Substitutions in a minibinder against the tryptophan synthase alpha chain

A tyrosine on a loop of the bacterial tryptophan synthase alpha chain marks this site, with valine, phenylalanine and methionine from the starting binder gathered around it. That binder had 63 residues and two helices. Nothing was assayed: all structures and effects on binding were model predictions.

Target: MLRGRGPVAGARIGACAGRRQTLGAEKPGHAGSDRAFRTRRQGYADADKSHRPRPVCRQPTQRGAGQVKPHARISAALRDANAAGKTGLVPYITAGYPDKDLFIDTLRKIAAVADCVEVGVPFSDPMADGVTIQRASQQAIASGVSLRWILQQLEAAGDLGVPIILMSYLNPLLVFGYEQLADACLHSGVCGFIVPDLPLEEGDDFRAALDGCDLALIQLVTPATPPERMKILCAASKGFVYAVTIRGITGGAKALPAEVPAYLDGVRAIAEIPVCAGFGIRSAEQVASLGRHADGVIVGSALVEQLEAGNDPTDFLTALR

Starting binder: MRFTPEELEEARKEHRNFVRAFMKILDGDGGGDDDDEQLIEDFEEAQWNFHRRMRELRRRQRR

Predicted complex (target, then binder):
């Protein structure tokens, strides 16, 4: 049951979603992100050097006059939730899973409860049997989900009322082309990216392309991140800082291990943007516990499992608030 | 500079280990505390290995 104190999540003015343009021409995403390290030592595909469709990228100063920049929409959504006394809620789904035809309908239901939504671009190669998100990715790819398809669906859907973030491994982004991808986000309403296999030091070209469209490249930190590195990662991040955390403490546990609050409080002391605690959230108790030390929480496989079971994502997510 | 097939395979192995560890973090069972701590430790080790490999390959490319 909601606490009854909350503005509607998300900004009502979504500049990127308000301009409908055909996405740039690129091949669909594909499996095999491992190949990128063998063949692309400079970190980008050939096409990004020759020509960019300049007419599709609006002048930065006129991107929906009076609109909040896409990366700032992410931060504002989380801050607005916090100002209303709520922990920010960032659900994750794998795009087009379990049913490709219901992707946007499911996403609309999730967006109605969430502050920001993370949409996973399916990745084809994991070895870990039984991992929910691995299973979701394999089936989504088999049904024809690609990065280009995702962007086309989001463009056609229009403003969902909350910022959308894509989570993707690097190779599909390289294949799409960084500048074309950033331009496509202006038309589809994507506000930012999480790219777990892109170290900060290898990300300059992608960050430059995203910065040119005011899009976020979100950085991950962990409990082992040294303090000097923590400052660098937090300063480089836009939207929020993704703090990898222990989850899974059930209602039987009285408190988080002391290391978790100390770690999260340390990240928040450094970061000038919201901090989201990641992964494994399954209950309102976990949300409340992490929310004392983070600005938002990311709900991953638990939501995907609800969708697999045919359950209403709205009921599940509302119970976490 | 070109890399040997062995160097590329080692990099691919470390990338796969990282992706597996990250996907286990995303999946998060909500099990016992030992399982959660191990998942984080495995991820941190896999991340360290992968980032170290990437730095090594980058240094060699600049030659």
């Amino acid at each position: 049951m909601l606490r009854g104190r909350g503005p509607v999540a998300g900004a009502r003015i979504g500049a990127c979603a308000g301009r409908r343009q055909t996405l740039g021409a690129e091949k669909p995403g594909h499996a095999g992100s491992d190949r990128a390290f063998r063949t692309r030592r400079q970190g980008y595909a050939d096409a990004d050097k020759s020509h960019r469709p300049r007419p599709v990228c609006r002048q930065p100063t006129q991107r929906g006059a009076g609109q909040v920049k896409p990366h700032a929409r992410i931060s504002a959504a989380l801050r607005d939730a916090n100002a209303a006394g709520k922990t920010g809620l960032v659900p994750y789904i794998t795009a087009g899973y379990p049913d490709k035809d219901l992707f946007i309908d499911t996403l609309r239901k999730i967006a109605a409860v969430a502050d920001c939504v993370e949409v996973g671009v399916p990745f084809s190669d994991p070895m870990a049997d039984g991992v929910t998100i691995q299973r979701a990715s394999q089936q989504a790819i088999a049904s024809g989900v690609s990065l280009r398809w995702i962007l086309q669906q989001l463009e056609a859907a229009g403003d969902l009322g909350v910022p959308i973030i894509l989570m993707s491994y690097l190779n599909p982004l390289l294949v799409f082309g960084y500048e074309q991808l950033a331009d496509a986000c202006l038309h589809s309403g994507v506000c930012g990216f999480i790219v777990p296999d892109l170290p900060l030091e290898e990300g300059d070209d992608f960050r430059a392309a995203l910065d040119g469209c005011d899009l976020a490249l979100i950085q991950l930190v962990t409990p082992a991140t040294p303090p000097e590195r923590m400052k660098i990662l937090c300063a480089a991040s836009k939207g929020f800082v993704y703090a990898v955390t222990i989850r899974g403490i059930t209602g039987g546990a009285k408190a988080l291990p002391a290391e978790v609050p100390a770690y999260l409080d340390g990240v928040r002391a450094i970061a000038e943007i919201p901090v989201c605690a990641g992964f494994g959230i399954r209950s309102a108790e976990q949300v409340a516990s992490l929310g004392r030390h983070a600005d938002g929480v990311i709900v991953g496989s638990a939501l995907v499992e609800q969708l697999e079971a045919g359950n209403d994502p709205t009921d599940f997510l509302t119970a976490l608030r | 500079m070109r890399f040997t097939p062995e160097e590329l395979e080692e990099a691919r192995k470390e990338h796969r280990n990282f992706v597996r560890a990250f996907m286990k973090i995303l999946d998060g069972d909500g099990g016992g505390d030992d399982d959660d701590e191990q998942l984080i430790e495995d991820f941190e080790e896999a991340q360290w290995n992968f980032h170290r490999r990437m730095r090594e390959l980058r240094r060699r490319q600049r030659r």

Each mutant was compared with the template, the best design up to that point. Substitutions always refer to the binder.

1. M23->F/K24->G was predicted to destabilize the complex severely. In helix 1, M23 had rested against target F123, Q134 and Y169, while K24 grazed target V131. The mutant could not be placed reliably. A rigid ring may have crowded the site, or glycine may have loosened the helix.

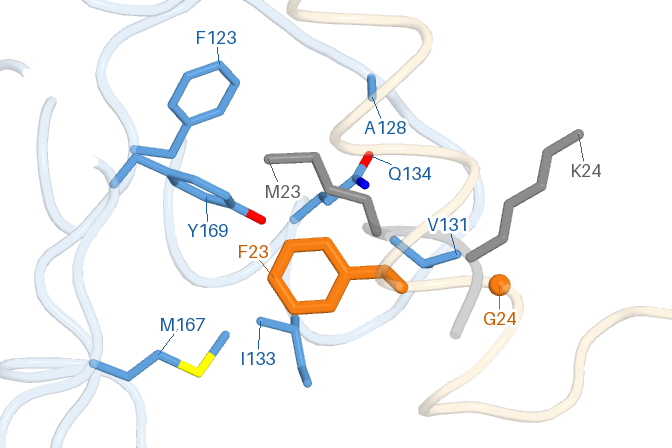
M23->F/K24->G near target F123, Q134 and Y169, with old side chains gray, new ones orange and target residues blue. In every panel, a dashed line is a polar contact in that particular model; the text goes by what most predictions agree on, which may be fewer bonds.

2. E44->D left predicted binding about the same. The shorter acid in helix 2 still hydrogen-bonded to target T222 and touched A224. It lost the bond to the target's A224 backbone, which therefore seemed dispensable. The template stayed.

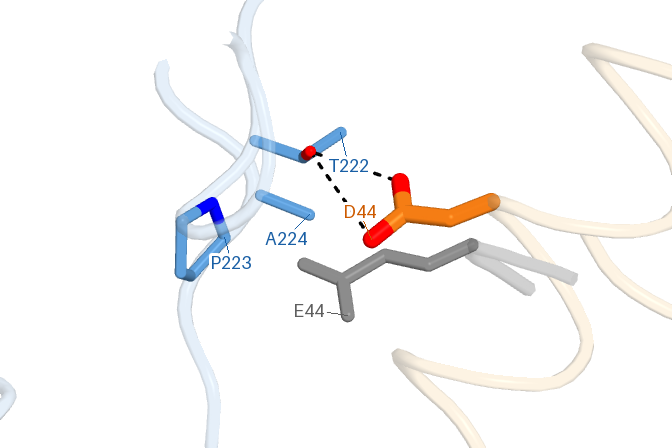
E44->D beside target T222, P223 and A224.

3. R12->M/R20->I/D36->A/R58->K was a poorer predicted binder. A36 still met target I246 and R247, and K58 kept the salt bridge to target E202 but lost arginine's packing there. M12 and I20 made no lasting contact. As the pose shifted, binder D27 lost contacts with target V131, T132 and R282. No single cause could be assigned.

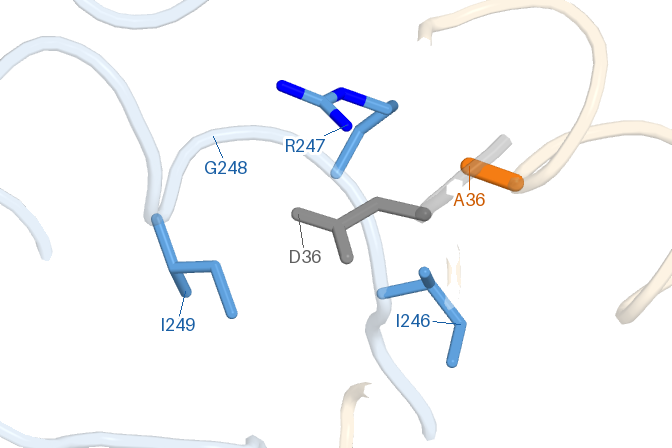
D36->A beside target I246 and R247.

4. F43->L was far less likely to bind, by the model. F43, in helix 2, had lain against target T222, and with leucine no dependable pose emerged. That modest contact hardly explained so large an effect; the ring may also have braced the binder's helices.

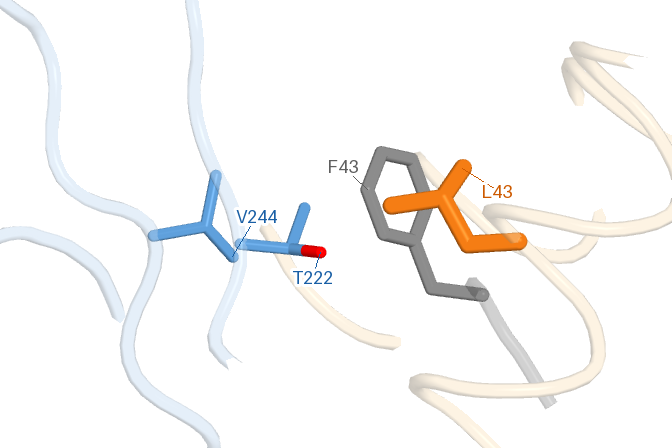
F43->L near target T222 and V244.

5. E37->R/R63->Q was predicted to strengthen binding and became the template. In helix 2, E37 had sat near the like-charged target E259, and arginine turned that repulsion into a salt bridge. Binder R20 also gained a hydrogen bond to the target's M127 backbone. Terminal position 63 had no steady contact either way, so the charge reversal was the likelier cause, though it was not isolated.

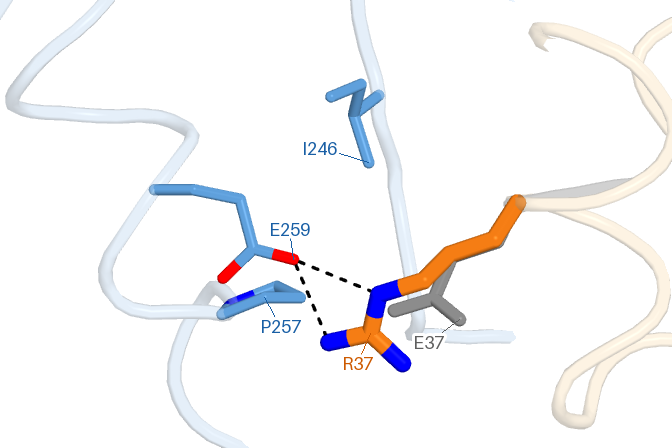
E37->R near target I246, P257 and E259, with the old binder laid onto the new pose.

6. F22->M/K24->E/L26->M/L57->T was predicted to diminish binding sharply. F22 had nestled among target M167, Y169, P196 and L220, and L26 had touched target I133; K24 and L57 made little or no contact. The model found no trustworthy arrangement. Losing the ring from that hydrophobic pocket was a plausible, unproven cause.

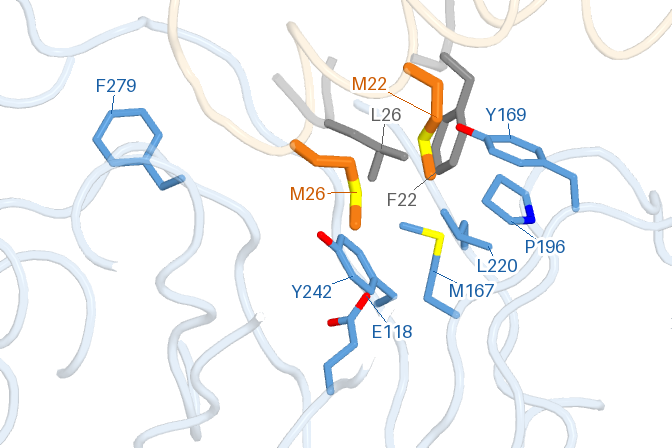
F22->M/L26->M near target E118, M167, Y169, P196 and L220.

7. L26->K was predicted to stabilize the complex and was carried forward. Lysine, near the end of helix 1, retained leucine's contact with target I133, added target Y92 and formed a salt bridge with target E118. Its backbone also hydrogen-bonded to that of target S301. Lysine probably suited this spot because its hydrocarbon stem could lie along nonpolar neighbors while its charged tip reached the acid.

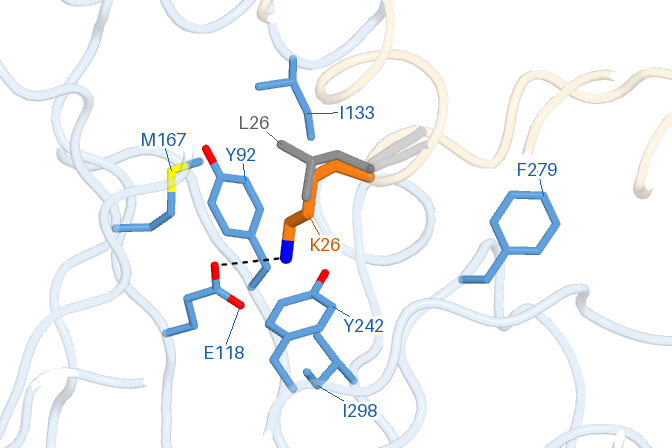
L26->K among target Y92, E118 and I133.

8. Q61->A made no appreciable difference to predicted binding, and the template stood. Neither residue, near the end of helix 2, engaged the target steadily. Binder M54 slipped away from target E202 at no evident cost.

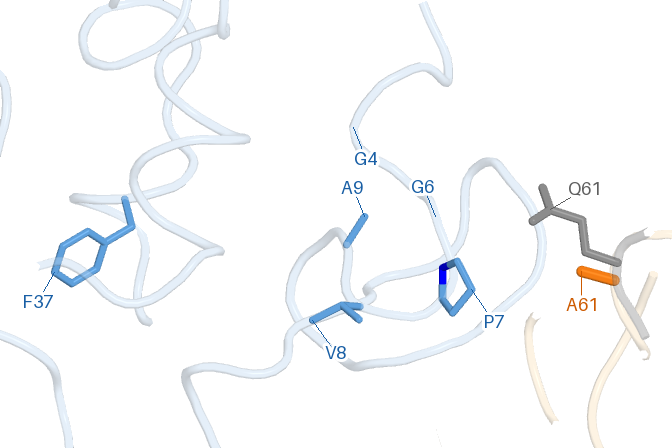
Q61->A with target P7, V8 and A9.

9. G28->T was about as likely to bind, by the model, and was not kept. In the loop between the helices, glycine's backbone hydrogen bond to target R247 gave way to threonine's contacts with target I246 and F279. Gains and losses may have cancelled.

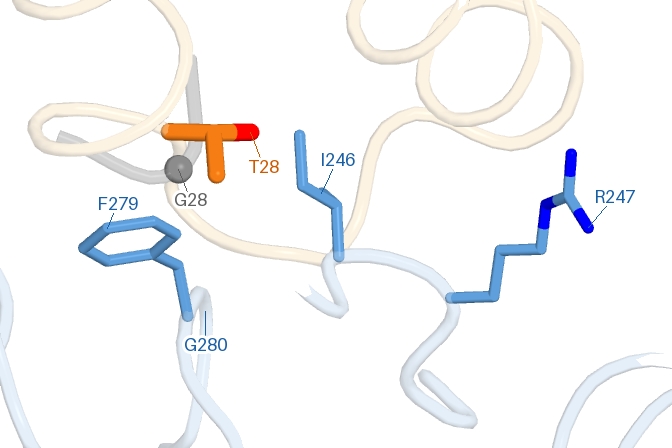
G28->T near target I246, R247 and F279.

10. Q47->H was a much poorer predicted binder. In helix 2, Q47 had only brushed target T222, and histidine made no stable contact. The pose moved, costing binder D27 a hydrogen bond to target T132 and binder D36 its contact with target F279. The local contacts did not explain the size of the drop.

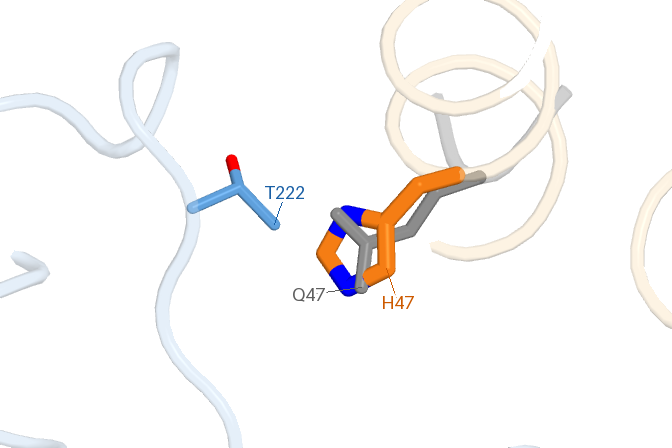
Q47->H beside target T222.

11. D36->E had little effect on predicted binding, so aspartate stayed. The longer acid gave up a salt bridge with target R247 and contact with F279, but met target I246 and hydrogen-bonded to the backbone of R247 and G248. This target loop seemed to accept either arrangement.

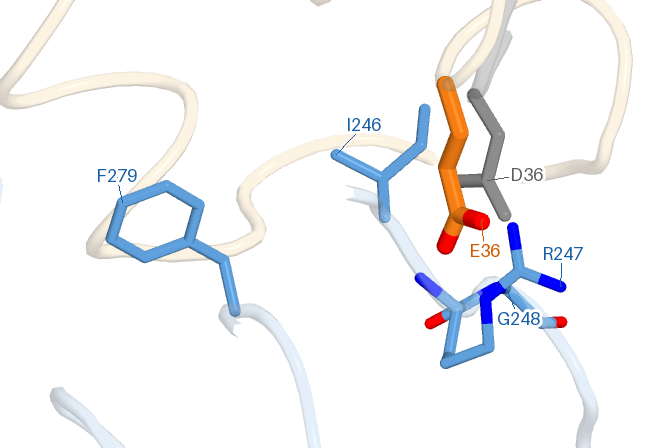
D36->E beside target I246, R247, G248 and F279.

12. L8->H/R12->Y/F18->Y/R20->Y, all in helix 1, was predicted to weaken binding. Y18 kept its contacts with target P196 and D197 and added a hydrogen bond to the P196 backbone. Y20 traded the bond to the target's M127 backbone for contact with A128, Y12 skimmed target D125, and H8 stayed clear. Binder F22 lost target M167, and binder D27 lost its bond to target T132. These losses may have outweighed the gains.

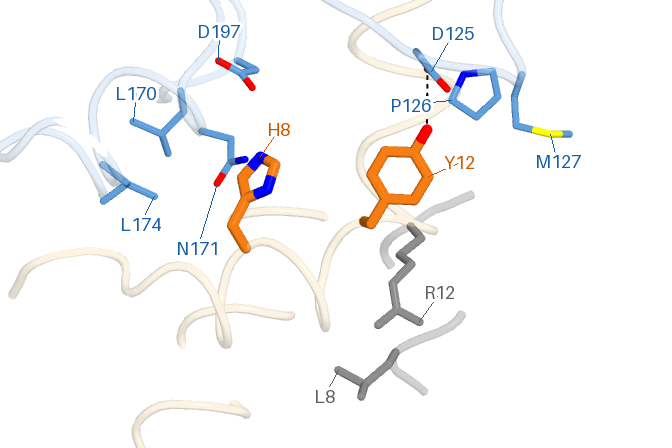
L8->H/R12->Y near target D125, P126 and M127.

13. R16->A/E44->D was less likely to bind, by the model. In helix 1, A16 kept target M127 but no longer reached D125. D44 held the hydrogen bond to target T222 but lost packing there and the bond to the A224 backbone. Since E44->D alone had been neutral on an earlier template, suspicion fell mainly on the loss of arginine.

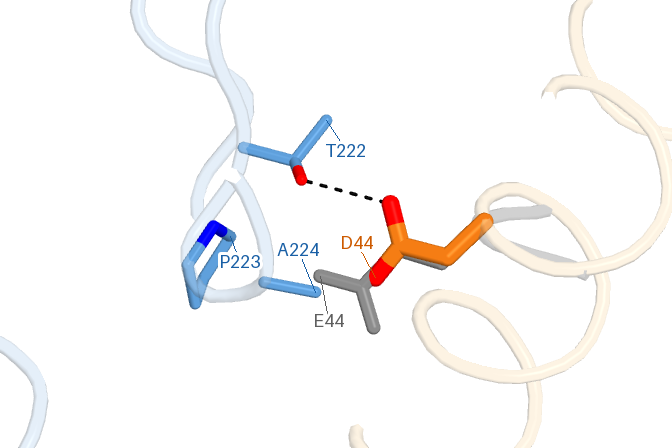
E44->D with target T222, P223 and A224.

14. M23->E/D29->E/G32->S/M54->L was predicted to boost binding and became the template. Like methionine, E23 lay against target Q134 and Y169, but it also hydrogen-bonded to both and touched I133. L54 moved from target E202 to P199, while loop residues E29 and S32 only grazed target R247 and I249, respectively. Nearby, binder D33 gained target I246 and P257. Satisfying the amide and hydroxyl around position 23 was an appealing explanation, but no substitution was tested alone.

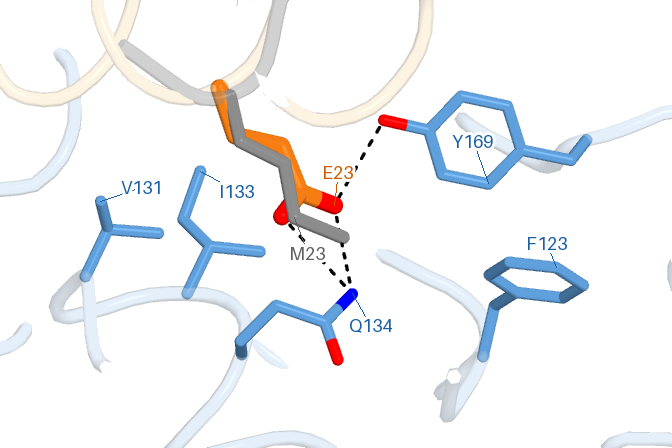
M23->E among target I133, Q134 and Y169.

15. E44->D/R62->A was an equally good predicted binder, near enough, and was not adopted. D44 again preserved the hydrogen bond to target T222 without the one to the A224 backbone. Position 62 had no steady partner before or after.

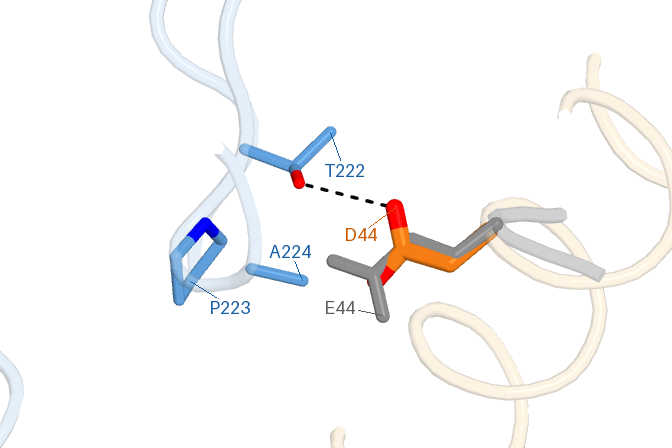
E44->D next to target T222, P223 and A224.

16. K26->F/L54->K was predicted to weaken binding greatly. F26 touched target Y92, I133, M167, F279 and G300, but lost the E118 salt bridge and the S301 backbone bond. K54 left target P199 and scarcely reached L170 and E202. Binder F22 also lost target L220. Broader hydrophobic contact apparently could not replace the charge pair, although K54 may have shared the blame.

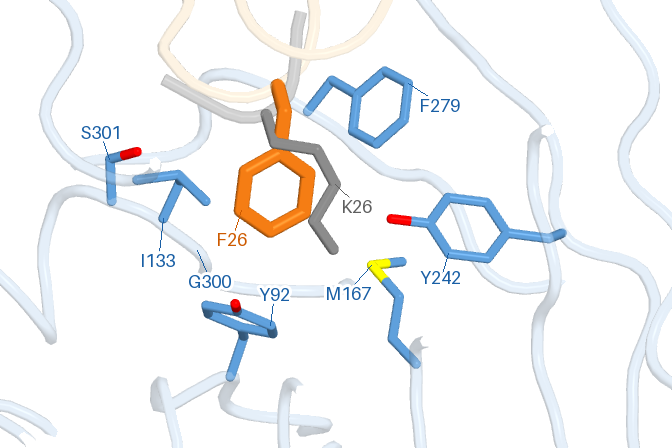
K26->F among target Y92, I133, M167 and F279.

17. D27->E/L54->A was predicted to diminish binding. At the end of helix 1, E27 kept the hydrogen bonds to the target's T132 backbone and R282, and gained contacts with V131 and T132, but lost the hydrogen bond to S301. A54 no longer reached target P199. Either loss could have been responsible.

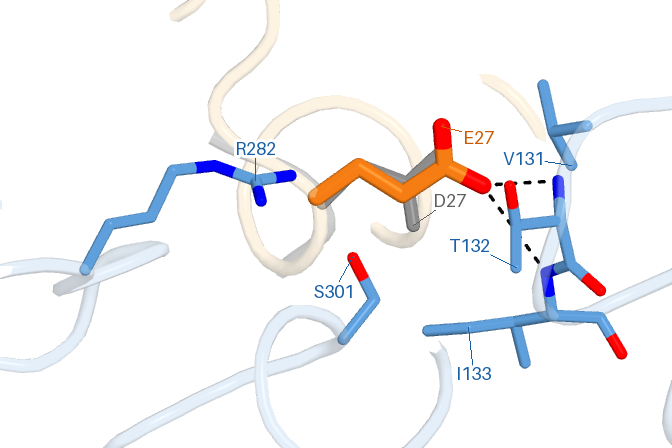
D27->E near target T132, R282 and S301.

The best design overall was mutant 14, a far better predicted binder than the start. It carried M23->E/L26->K/D29->E/G32->S/E37->R/M54->L/R63->Q.

Final binder: MRFTPEELEEARKEHRNFVRAFEKIKDGEGGSDDDDRQLIEDFEEAQWNFHRRLRELRRRQRQ

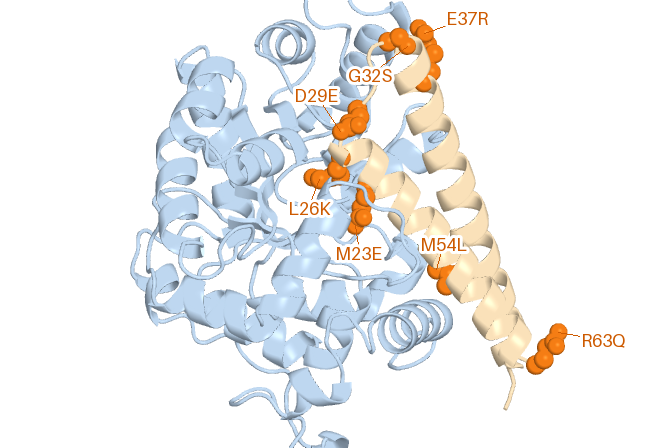
The whole final complex, target pale blue and binder pale orange, with side chains that differ from the start as orange spheres.

The predictions favored a hydrophobic center with well-matched polar groups. On helix 1, that meant F22 in the target's M167, Y169, P196 and L220 pocket, and lysine at 26 to pair with target E118, the only gain traced to a single substitution. With less certainty, they favored glutamate at 23 for target Q134 and Y169, arginine at 16 along target D125 and M127, and aspartate at 27 by target T132 and S301.

On helix 2, they favored arginine at 37 opposite target E259, F43 and Q47 near target T222, and probably leucine at 54 against target P199. Either acid served at 36 and 44. The clearest substitutions to avoid were F43->L and Q47->H. Replacing F22 or K24, or placing phenylalanine at 23 or 26, also accompanied large predicted losses, though always alongside other changes.